Client: The target is a DUF1508 domain-containing protein from Variovorax. What chemical problem does the site pose?

Consultant: Its strands and loops mix acidic, basic and nonpolar side chains, so a binder has to cover greasy patches while accommodating charges of both signs. The structures and changes in binding described here are predictions, not measurements.

Client: Here is the target: MKYVVIPLRGGRWVWELRDAEGVAVCGSTSNFATRDAALQAIHAVRALTQRAKIFDPLGNVLEVGTTERATPNASNSKPS

And here is the starting antibody Fv: VH: EVQLVESGGGLVQPGGSLRLSCAASGYTADDYQIHWVRQAPGKGLEWVGMILADEGIIRFNPNFKDRFTISADTSKNTAYLQMNSLRAEDTAVYYCATLDEAIGFFAYWGQGTLVTVSS VL: DIQMTQSPSSLSASVGDRVTITCKSSQSLYIFKFLGDKLAWYQQKPGKAPKLLIYWGDYLESGVPSRFSGSGSGTDFTLTISSLQPEDFATYYCQQSLISPRTFGQGTKVEIK

Structure prediction before any mutation:
């Protein structure tokens, strides 16, 4: 997977996360005035996603986040 | 600038095998992503599959997975399409292509190599 | 898979004509607010590889003449050549990049009348 910083018309920037095939998985909901601002937004997403919990539509926790860095068998704490 | 050159096409009998090569220049091995796209005579374009060589990730159009394999030699900046159990309907020009990283579409193509499967 | 259907399959036109080619996808190609739809147009001349003309529905690739334009969104897209030139007689393909496998339209051949 890779993050890509992308210039738009008018000198604005966005980012996408793409899979190995180059197909977009997710992307920024905002645009940015500079490439560096888009890059910093990517860093913020990378820092936050490990800790994010997963909820069902009723607001119950399905999975808790993790603070562990990449390991060969990176597993999240499961709700129970 | 990214440049791609295919080779290895030719005439082969049904049931035979052939290996195509795609030599790439103008980018590093860690950005080495090569797609194969084919075009039967007088027909449209069909995506075959791809390799991301530095991570060893391979993806196929489901129509080709059983008979074709994709590999790469990163020391040579070359990707390979191994085609086995060839059929007449595999007759096509085979292109390699790569995405422009910002655009995410095939901006760079080789000239193509013709594979003819005939008795 | 997303099916891409082009219309017409072929057309004949004279130099100077305005030409339109349509492409319909079996599902919406829109996904991100600030990028266009995941749709490209390619030109292919006989014996040559396809050439990228338009990406994200309406962005013009560098070096492509301004007589080419893309329009439409969601499932319905149009390639327009505002004043056909002799070098524009070719086959044109749309292609989606939203979902694997990447799929192409069947092509539209533009011939000289």
């Amino acid at each position: 997977m890779k993050y890509v910083v992308i210039p738009l018309r008018g000198g604005r920037w966005v980012w996408e996360l793409r899979d190995a095939e180059g197909v977009a998985v997710c992307g920024s909901t905002s645009n940015f005035a500079t490439r560096d601002a888009a890059l910093q937004a990517i860093h913020a997403v990378r820092a936050l996603t490990q800790r994010a919990k997963i909820f069902d539509p009723l607001g119950n926790v399905l999975e808790v986040g993790t603070t562990e860095r990449a390991t060969p068998n990176a597993s999240n704490s499961k709700p129970s | 600038e990214v440049q791609l050159v295919e080779s290895g096409g030719g005439l082969v009998q049904p049931g035979g095998s052939l290996r195509l090569s795609c030599a790439a220049s103008g980018y590093t091995a860690d950005d080495y992503q090569i797609h194969w796209v084919r075009q039967a005579p007088g027909k449209g374009l069909e995506w075959v599959g791809m390799i991301l060589a530095d991570e060893g990730i391979i993806r196929f159009n489901p129509n080709f997975k059983d008979r074709f394999t994709i590999s790469a030699d990163t020391s040579k900046n070359t990707a390979y399409l191994q085609m086995n159990s060839l059929r007449a309907e595999d007759t096509a020009v085979y292109y390699c292509a790569t995405l422009d990283e910002a655009i995410g579409f095939f901006a760079y193509w080789g000239q193509g190599t013709l594979v003819t499967v005939s008795s | 898979d997303i099916q891409m259907t082009q219309s017409p399959s072929s057309l004949s036109a004279s130099v100077g004509d305005r030409v339109t080619i349509t492409c319909k996808s079996s599902q919406s190609l829109y996904i991100f607010k600030f990028l266009g739809d995941k749709l490209a147009w390619y030109q292919q001349k006989p014996g040559k590889a396809p050439k990228l003309l338009i990406y994200w529905g309406d962005y013009l690739e560098s070096g492509v003449p301004s007589r080419f334009s893309g329009s439409g969104s969601g499932t319905d897209f149009t390639l327009t050549i505002s004043s056909l030139q002799p070098e524009d007689f070719a086959t044109y393909y749309c292609q989606q990049s939203l979902i694997s496998p990447r799929t192409f339209g069947q092509g539209t051949k533009v011939e000289i009348k």

How do they meet?

Consultant: Numbering is sequential along each chain; binder residues carry VH or VL, and the rest are the target's. VH and the third VL loop surround Ala20 and Glu21. The first VL loop lies across the strands, the second reaches Arg9, and the third VH loop meets Lys2 and Arg18.

Client: If you tried VL Arg102→Met, what outcome for binding would you anticipate?

Consultant: A predicted decline. The arginine forms a salt bridge with Glu21 and hydrogen-bonds to the backbone of Glu21 and Gly22. Methionine can do neither, and its placement is uncertain. The starting design remains the running best.

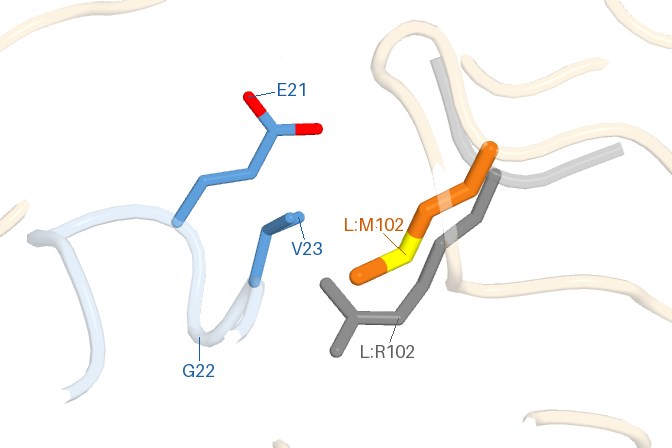
VL Arg102→Met near Glu21, Gly22 and Val23, with the old side chain gray, the new one orange and target residues blue. These views use one predicted model apiece and draw its polar contacts as dashes; the discussion ignores those that don't recur across predictions.

Client: How does VH Arg59→Tyr with VL Phe34→Asn stack up against the running best?

Consultant: Behind it on predicted binding, so both are dropped. The arginine only grazes Asp19 and Glu21, while tyrosine packs against Ala20 and Glu21. Asparagine trades phenylalanine's packing along Thr29, Ser30 and Asn31 for contact with Val14 and Ser30 and a hydrogen bond to Thr29's backbone. VH His35 and VL Phe32 lose packing too. Either substitution could be responsible.

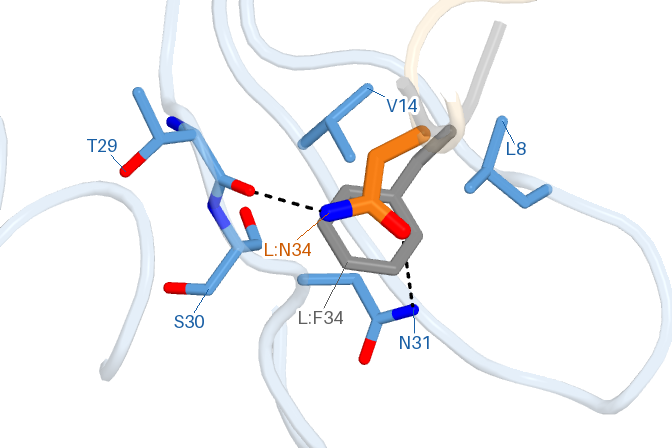
VL Phe34→Asn near Val14, Thr29, Ser30 and Asn31.

Client: Would a VH Gly104→Trp design lose grip on the target?

Consultant: Yes, its modelled grip loosens sharply, and glycine stays. Glycine sits at the edge of contact with Arg18, and tryptophan finds no reliable position. The loop probably lacks room for the ring, or needs glycine's backbone freedom.

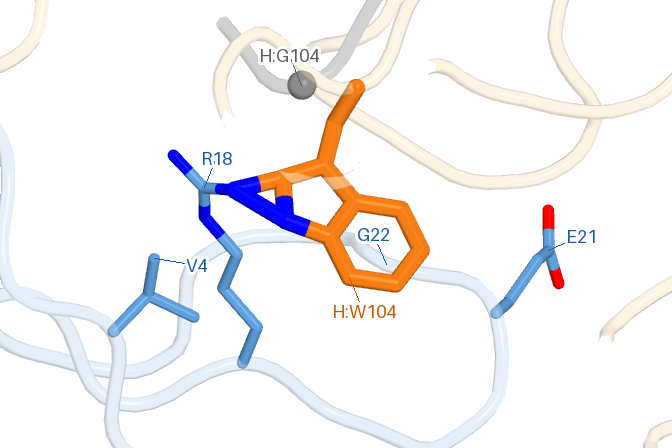
VH Gly104→Trp near Val4, Arg18 and Glu21.

Client: Is it correct that VH Gln33→His with VL Leu35→His and Tyr59→Trp outperforms the running best?

Consultant: No, predicted binding is on par, and none is kept. VH His33 loses glutamine's hydrogen bond to Ala20's backbone. VL His35 leaves Ile6 but packs on Val14, Glu16 and Gly27, hydrogen-bonding to Glu16 and Ser28's backbone. VL Trp59 adds Leu8 to its Arg9 contact. Gains and losses may cancel.

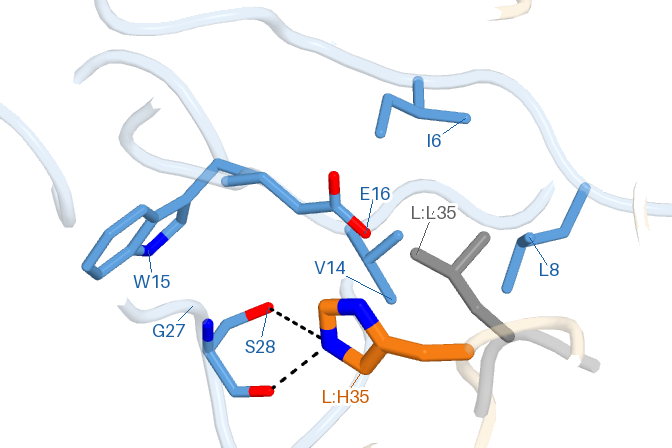
VL Leu35→His near Ile6, Val14, Glu16 and Ser28.

Client: Is the effect of VH Tyr32→Leu with VH Ala102→Ile on affinity positive, negative or null?

Consultant: Positive, as computed, making this the running best. Neither residue at VH 32 holds steady contact with the target, and isoleucine keeps alanine's backbone hydrogen bond to Arg18. The contacts leave the gain unexplained.

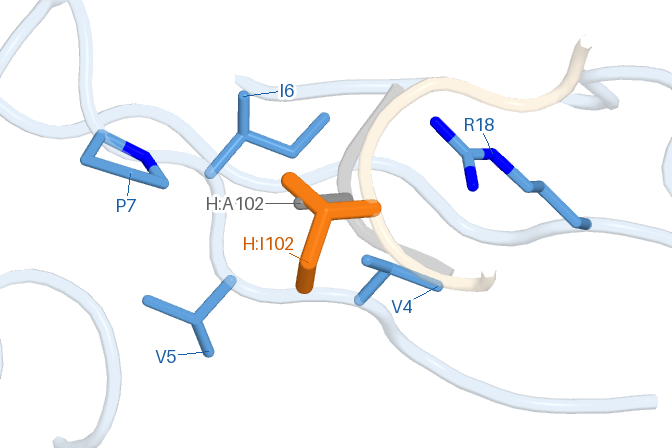
VH Ala102→Ile near Val4, Ile6 and Arg18.

Client: What would you anticipate from VH Glu101→Tyr with VL Leu35→Phe and Asp58→Asn?

Consultant: Essentially no predicted change, so the running best stands. VH Tyr101 gives up the Lys2 salt bridge but retains the backbone bond to Arg18. VL Asn58 replaces the Arg9 salt bridge with a hydrogen bond. VL Phe35 adds Leu8 and Val14 to its Ile6 and Glu16 contacts, and that broader packing may offset the lost charge pairs.

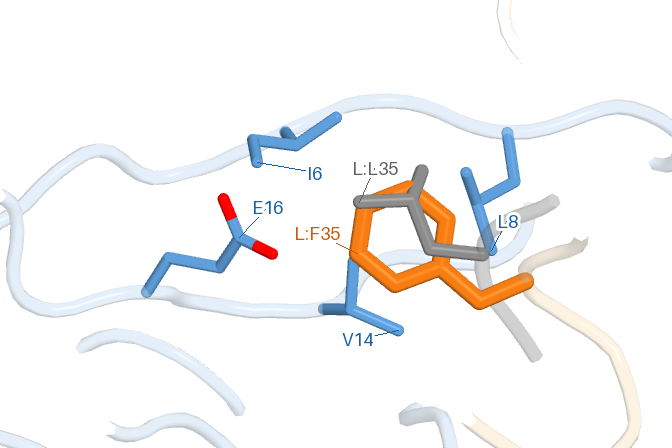
VL Leu35→Phe near Ile6, Leu8, Val14 and Glu16.

Client: Where does VH Met50→Glu with VH Ile57→Met stand against the running best?

Consultant: Far behind in predicted binding, and both are discarded. VH 57 packs on Ala20 either way, but VH Glu50 puts a negative charge against Glu21, where methionine offers neutral packing. VH Arg59 gains a salt bridge to Glu21, yet VH Gln33 and Trp47 lose their contacts. Repulsion between the acids is the likeliest cause.

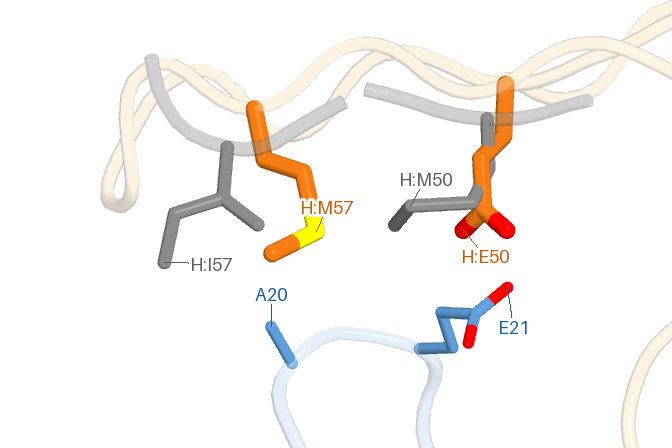
VH Met50→Glu and Ile57→Met near Ala20 and Glu21.

Client: With VH Glu101→Gly, VH Ile102→Ala and VL Ser97→Leu, would the grip loosen?

Consultant: Yes, greatly, by prediction, so none carries forward. Both VH positions keep their backbone bonds to Arg18, but the Lys2 salt bridge goes. VL Leu97 packs on Val23, which serine only brushes, while VL Arg102 loses its bond to Gly22. The earlier design with VH Tyr101 holds level without that salt bridge, so lost side-chain bulk or crowding by leucine may matter more.

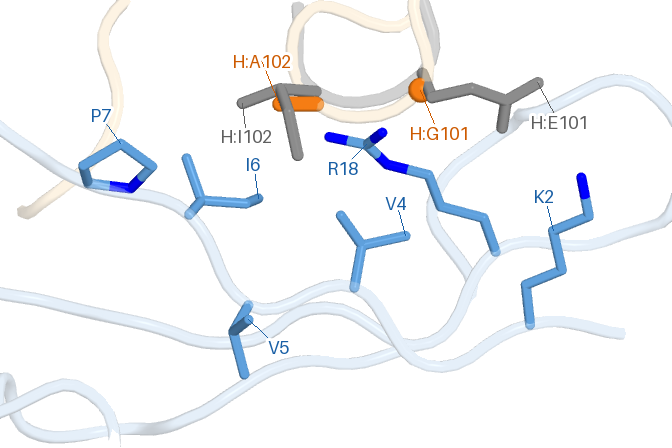
VH Glu101→Gly and Ile102→Ala near Lys2, Val4 and Arg18.

Client: Is it fair to say that VH Gln33→Tyr with VH Leu52→Ser beats the running best?

Consultant: No, they are computed to bind comparably, and the running best stays. Tyrosine hydrogen-bonds to the backbone of Glu21 as well as Ala20. Serine abandons leucine's packing on Ala20, but VH Met50 and Glu55 move into contact there, perhaps compensating.

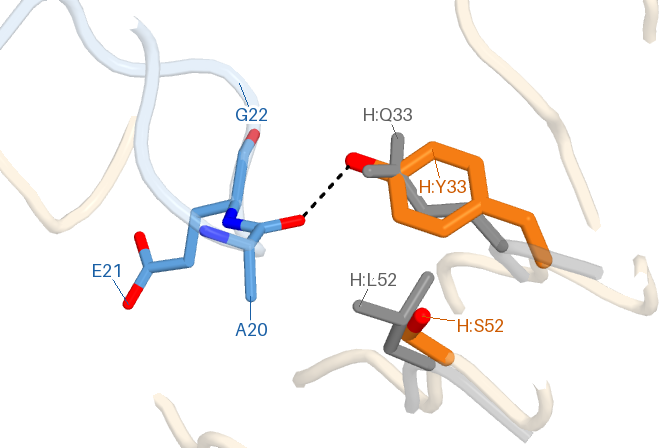
VH Gln33→Tyr and Leu52→Ser near Ala20 and Glu21, with the old binder laid onto the new pose.

Client: Do VL Tyr59→Arg and VL Ser100→Ala have a positive, negative or null effect on affinity?

Consultant: Negative in the prediction, so neither stays. Arginine still packs on Arg9 but brings like charges together, and VL Asp58 loses its bond to that residue's backbone. Alanine cannot make serine's hydrogen bond to Glu21. Either could hurt, despite extra packing by VL Phe34.

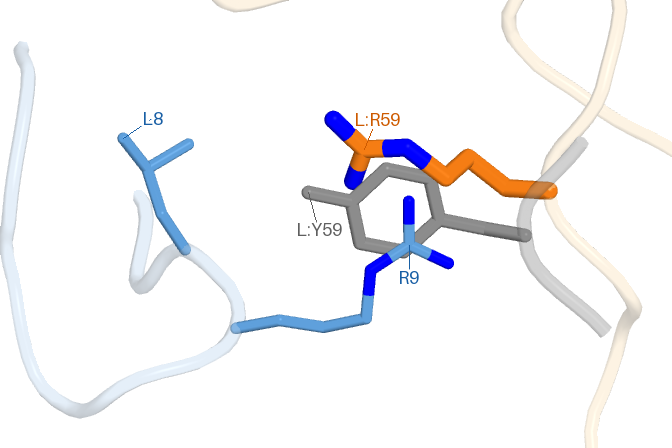
VL Tyr59→Arg near Leu8 and Arg9.

Client: If you tried VL Leu98→Val with VL Ser100→Leu, what would you expect?

Consultant: Weaker predicted binding, leaving the running best unchanged. VL 98 only skims Val23 either way. VL Leu100 packs on Glu21 and Val23 but forfeits the hydrogen bond, and VL Arg102 lets go of Gly22. Both designs lacking this serine fall behind, suggesting that Glu21 favors its hydroxyl, though neither isolates it.

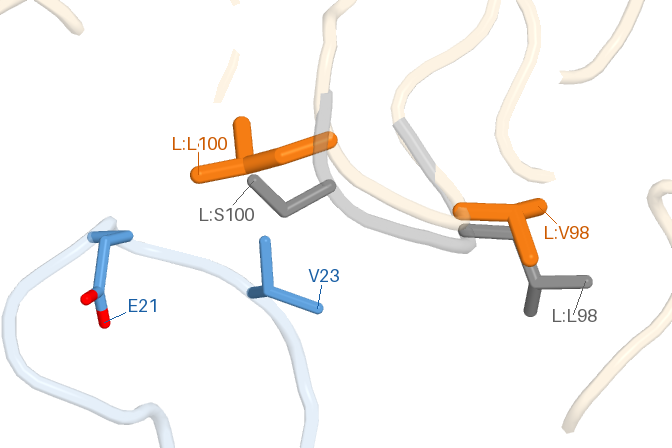
VL Leu98→Val and Ser100→Leu near Glu21 and Val23.

Client: How does VL Ile31→Leu with VL Gly36→Pro compare with the running best?

Consultant: It comes out ahead in modelled binding and takes over. Neither original residue contacts the target steadily; leucine now grazes Ala24, and proline Val14 and Glu16. VL Leu35 gains Val14 and Gly27, while VL Phe32 shifts toward Thr29. Proline may stiffen the loop in a useful shape, but the two contributions cannot be separated.

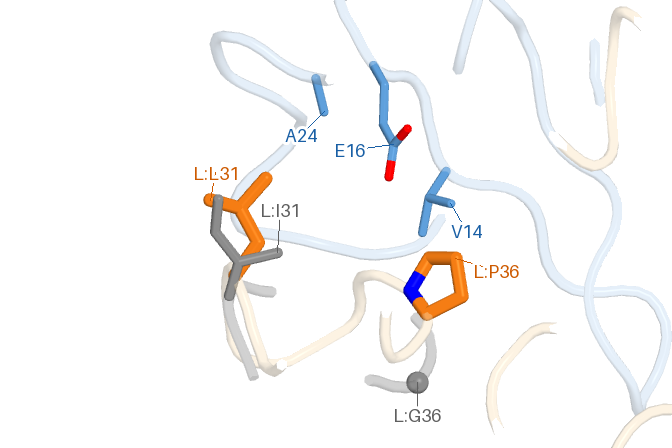
VL Ile31→Leu and Gly36→Pro near Val14, Glu16 and Ala24.

Client: Would VL Phe34→Val cost the binder its grip?

Consultant: No, the predicted grip tightens, and this becomes the running best. Valine keeps packing on Thr29 and Ser30 but loses Asn31, so added contact is not the explanation. A compact nonpolar group may suit this loop. The earlier asparagine is also small, but it is polar and comes with another substitution.

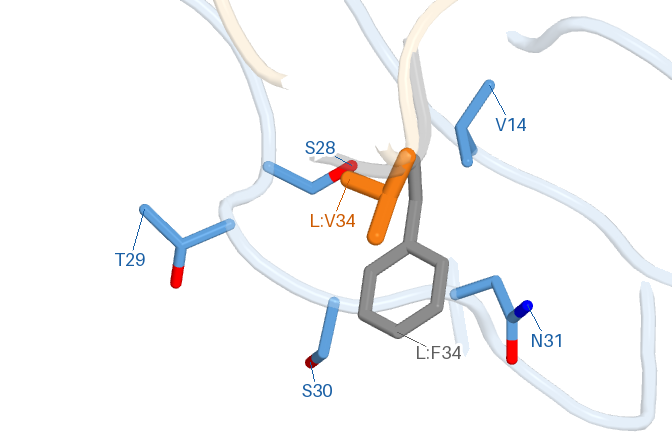
VL Phe34→Val near Thr29, Ser30 and Asn31.

Client: Is it correct that VH Ile57→Val outperforms the running best?

Consultant: No, expected binding is level, and isoleucine is retained. Both pack on Ala20, so the extra carbon apparently contributes little.

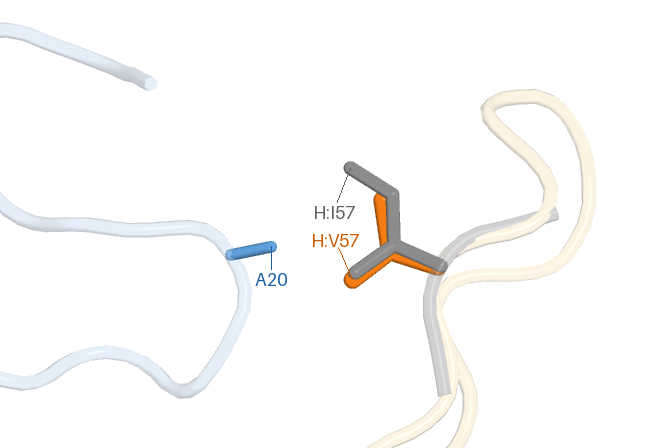
VH Ile57→Val beside Ala20.

Client: Is the effect of VH Leu52→Asn with VL Phe32→Leu and Asp37→Ile positive, negative or null?

Consultant: Positive for predicted affinity, giving a new running best. Asparagine keeps the packing on Ala20 and adds a hydrogen bond to its backbone. VL Leu32 holds Thr29 but releases Gly27, and VL 37 has no stable contact either way. VH Glu55 also gains Ala20 and Met1's backbone, and VL Pro36 reaches Ile6. The added hydrogen bonds plausibly help, though no substitution is tested alone.

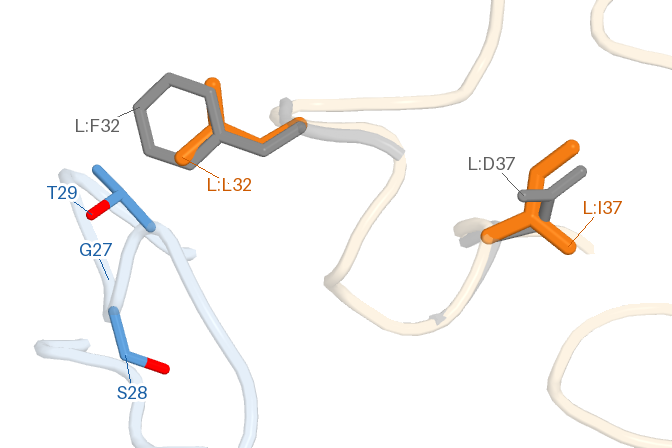
VL Phe32→Leu and Asp37→Ile with Gly27, Ser28 and Thr29.

Client: Which design is best overall?

Consultant: That one, predicted to bind far better than the start, with a confidently modelled interface. It carries VH Leu32, Asn52 and Ile102, and VL Leu31, Leu32, Val34, Pro36 and Ile37.

Its sequences are: VH: EVQLVESGGGLVQPGGSLRLSCAASGYTADDLQIHWVRQAPGKGLEWVGMINADEGIIRFNPNFKDRFTISADTSKNTAYLQMNSLRAEDTAVYYCATLDEIIGFFAYWGQGTLVTVSS VL: DIQMTQSPSSLSASVGDRVTITCKSSQSLYLLKVLPIKLAWYQQKPGKAPKLLIYWGDYLESGVPSRFSGSGSGTDFTLTISSLQPEDFATYYCQQSLISPRTFGQGTKVEIK

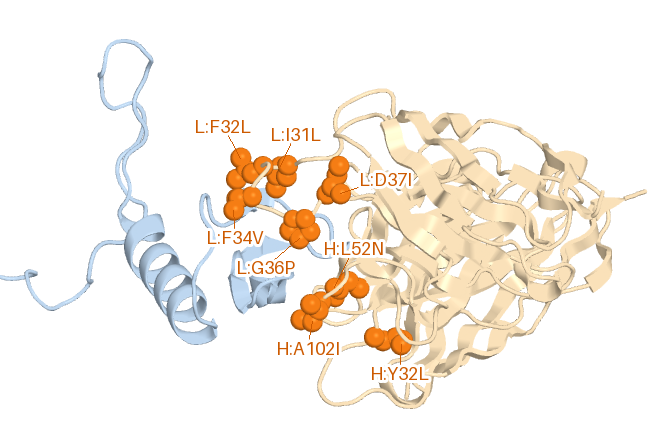
The final complex, with the target pale blue, the binder pale orange and side chains differing from the start as orange spheres.

Client: So what does this target want from a binder?

Consultant: The predictions favor positive charge and hydrogen-bond donors around Glu21: VL Arg102 most clearly, supported by VL Ser100 and VH Arg59, with neutral packing from VH Trp47 and Met50. Ala20's backbone takes hydrogen bonds from the amides of VH Gln33 and Asn52, while isoleucine or valine serves at VH 57.

Across the strands and neighboring loop, they favor compact nonpolar residues in the first VL loop, with valine at VL 34 the best-isolated gain. VL Lys38 pairs with Glu16, VL Asp58 and Tyr59 meet Arg9, and VH Glu101 and Ile102 hold Arg18 through backbone bonds.

They disfavor bulk at VH 104 and removing the charge at VL 102. Less certainly, because the substitutions come in groups, they argue against an acid beside Glu21, a base beside Arg9, a nonpolar residue at VL 100, and trimming VH 101 and 102 together.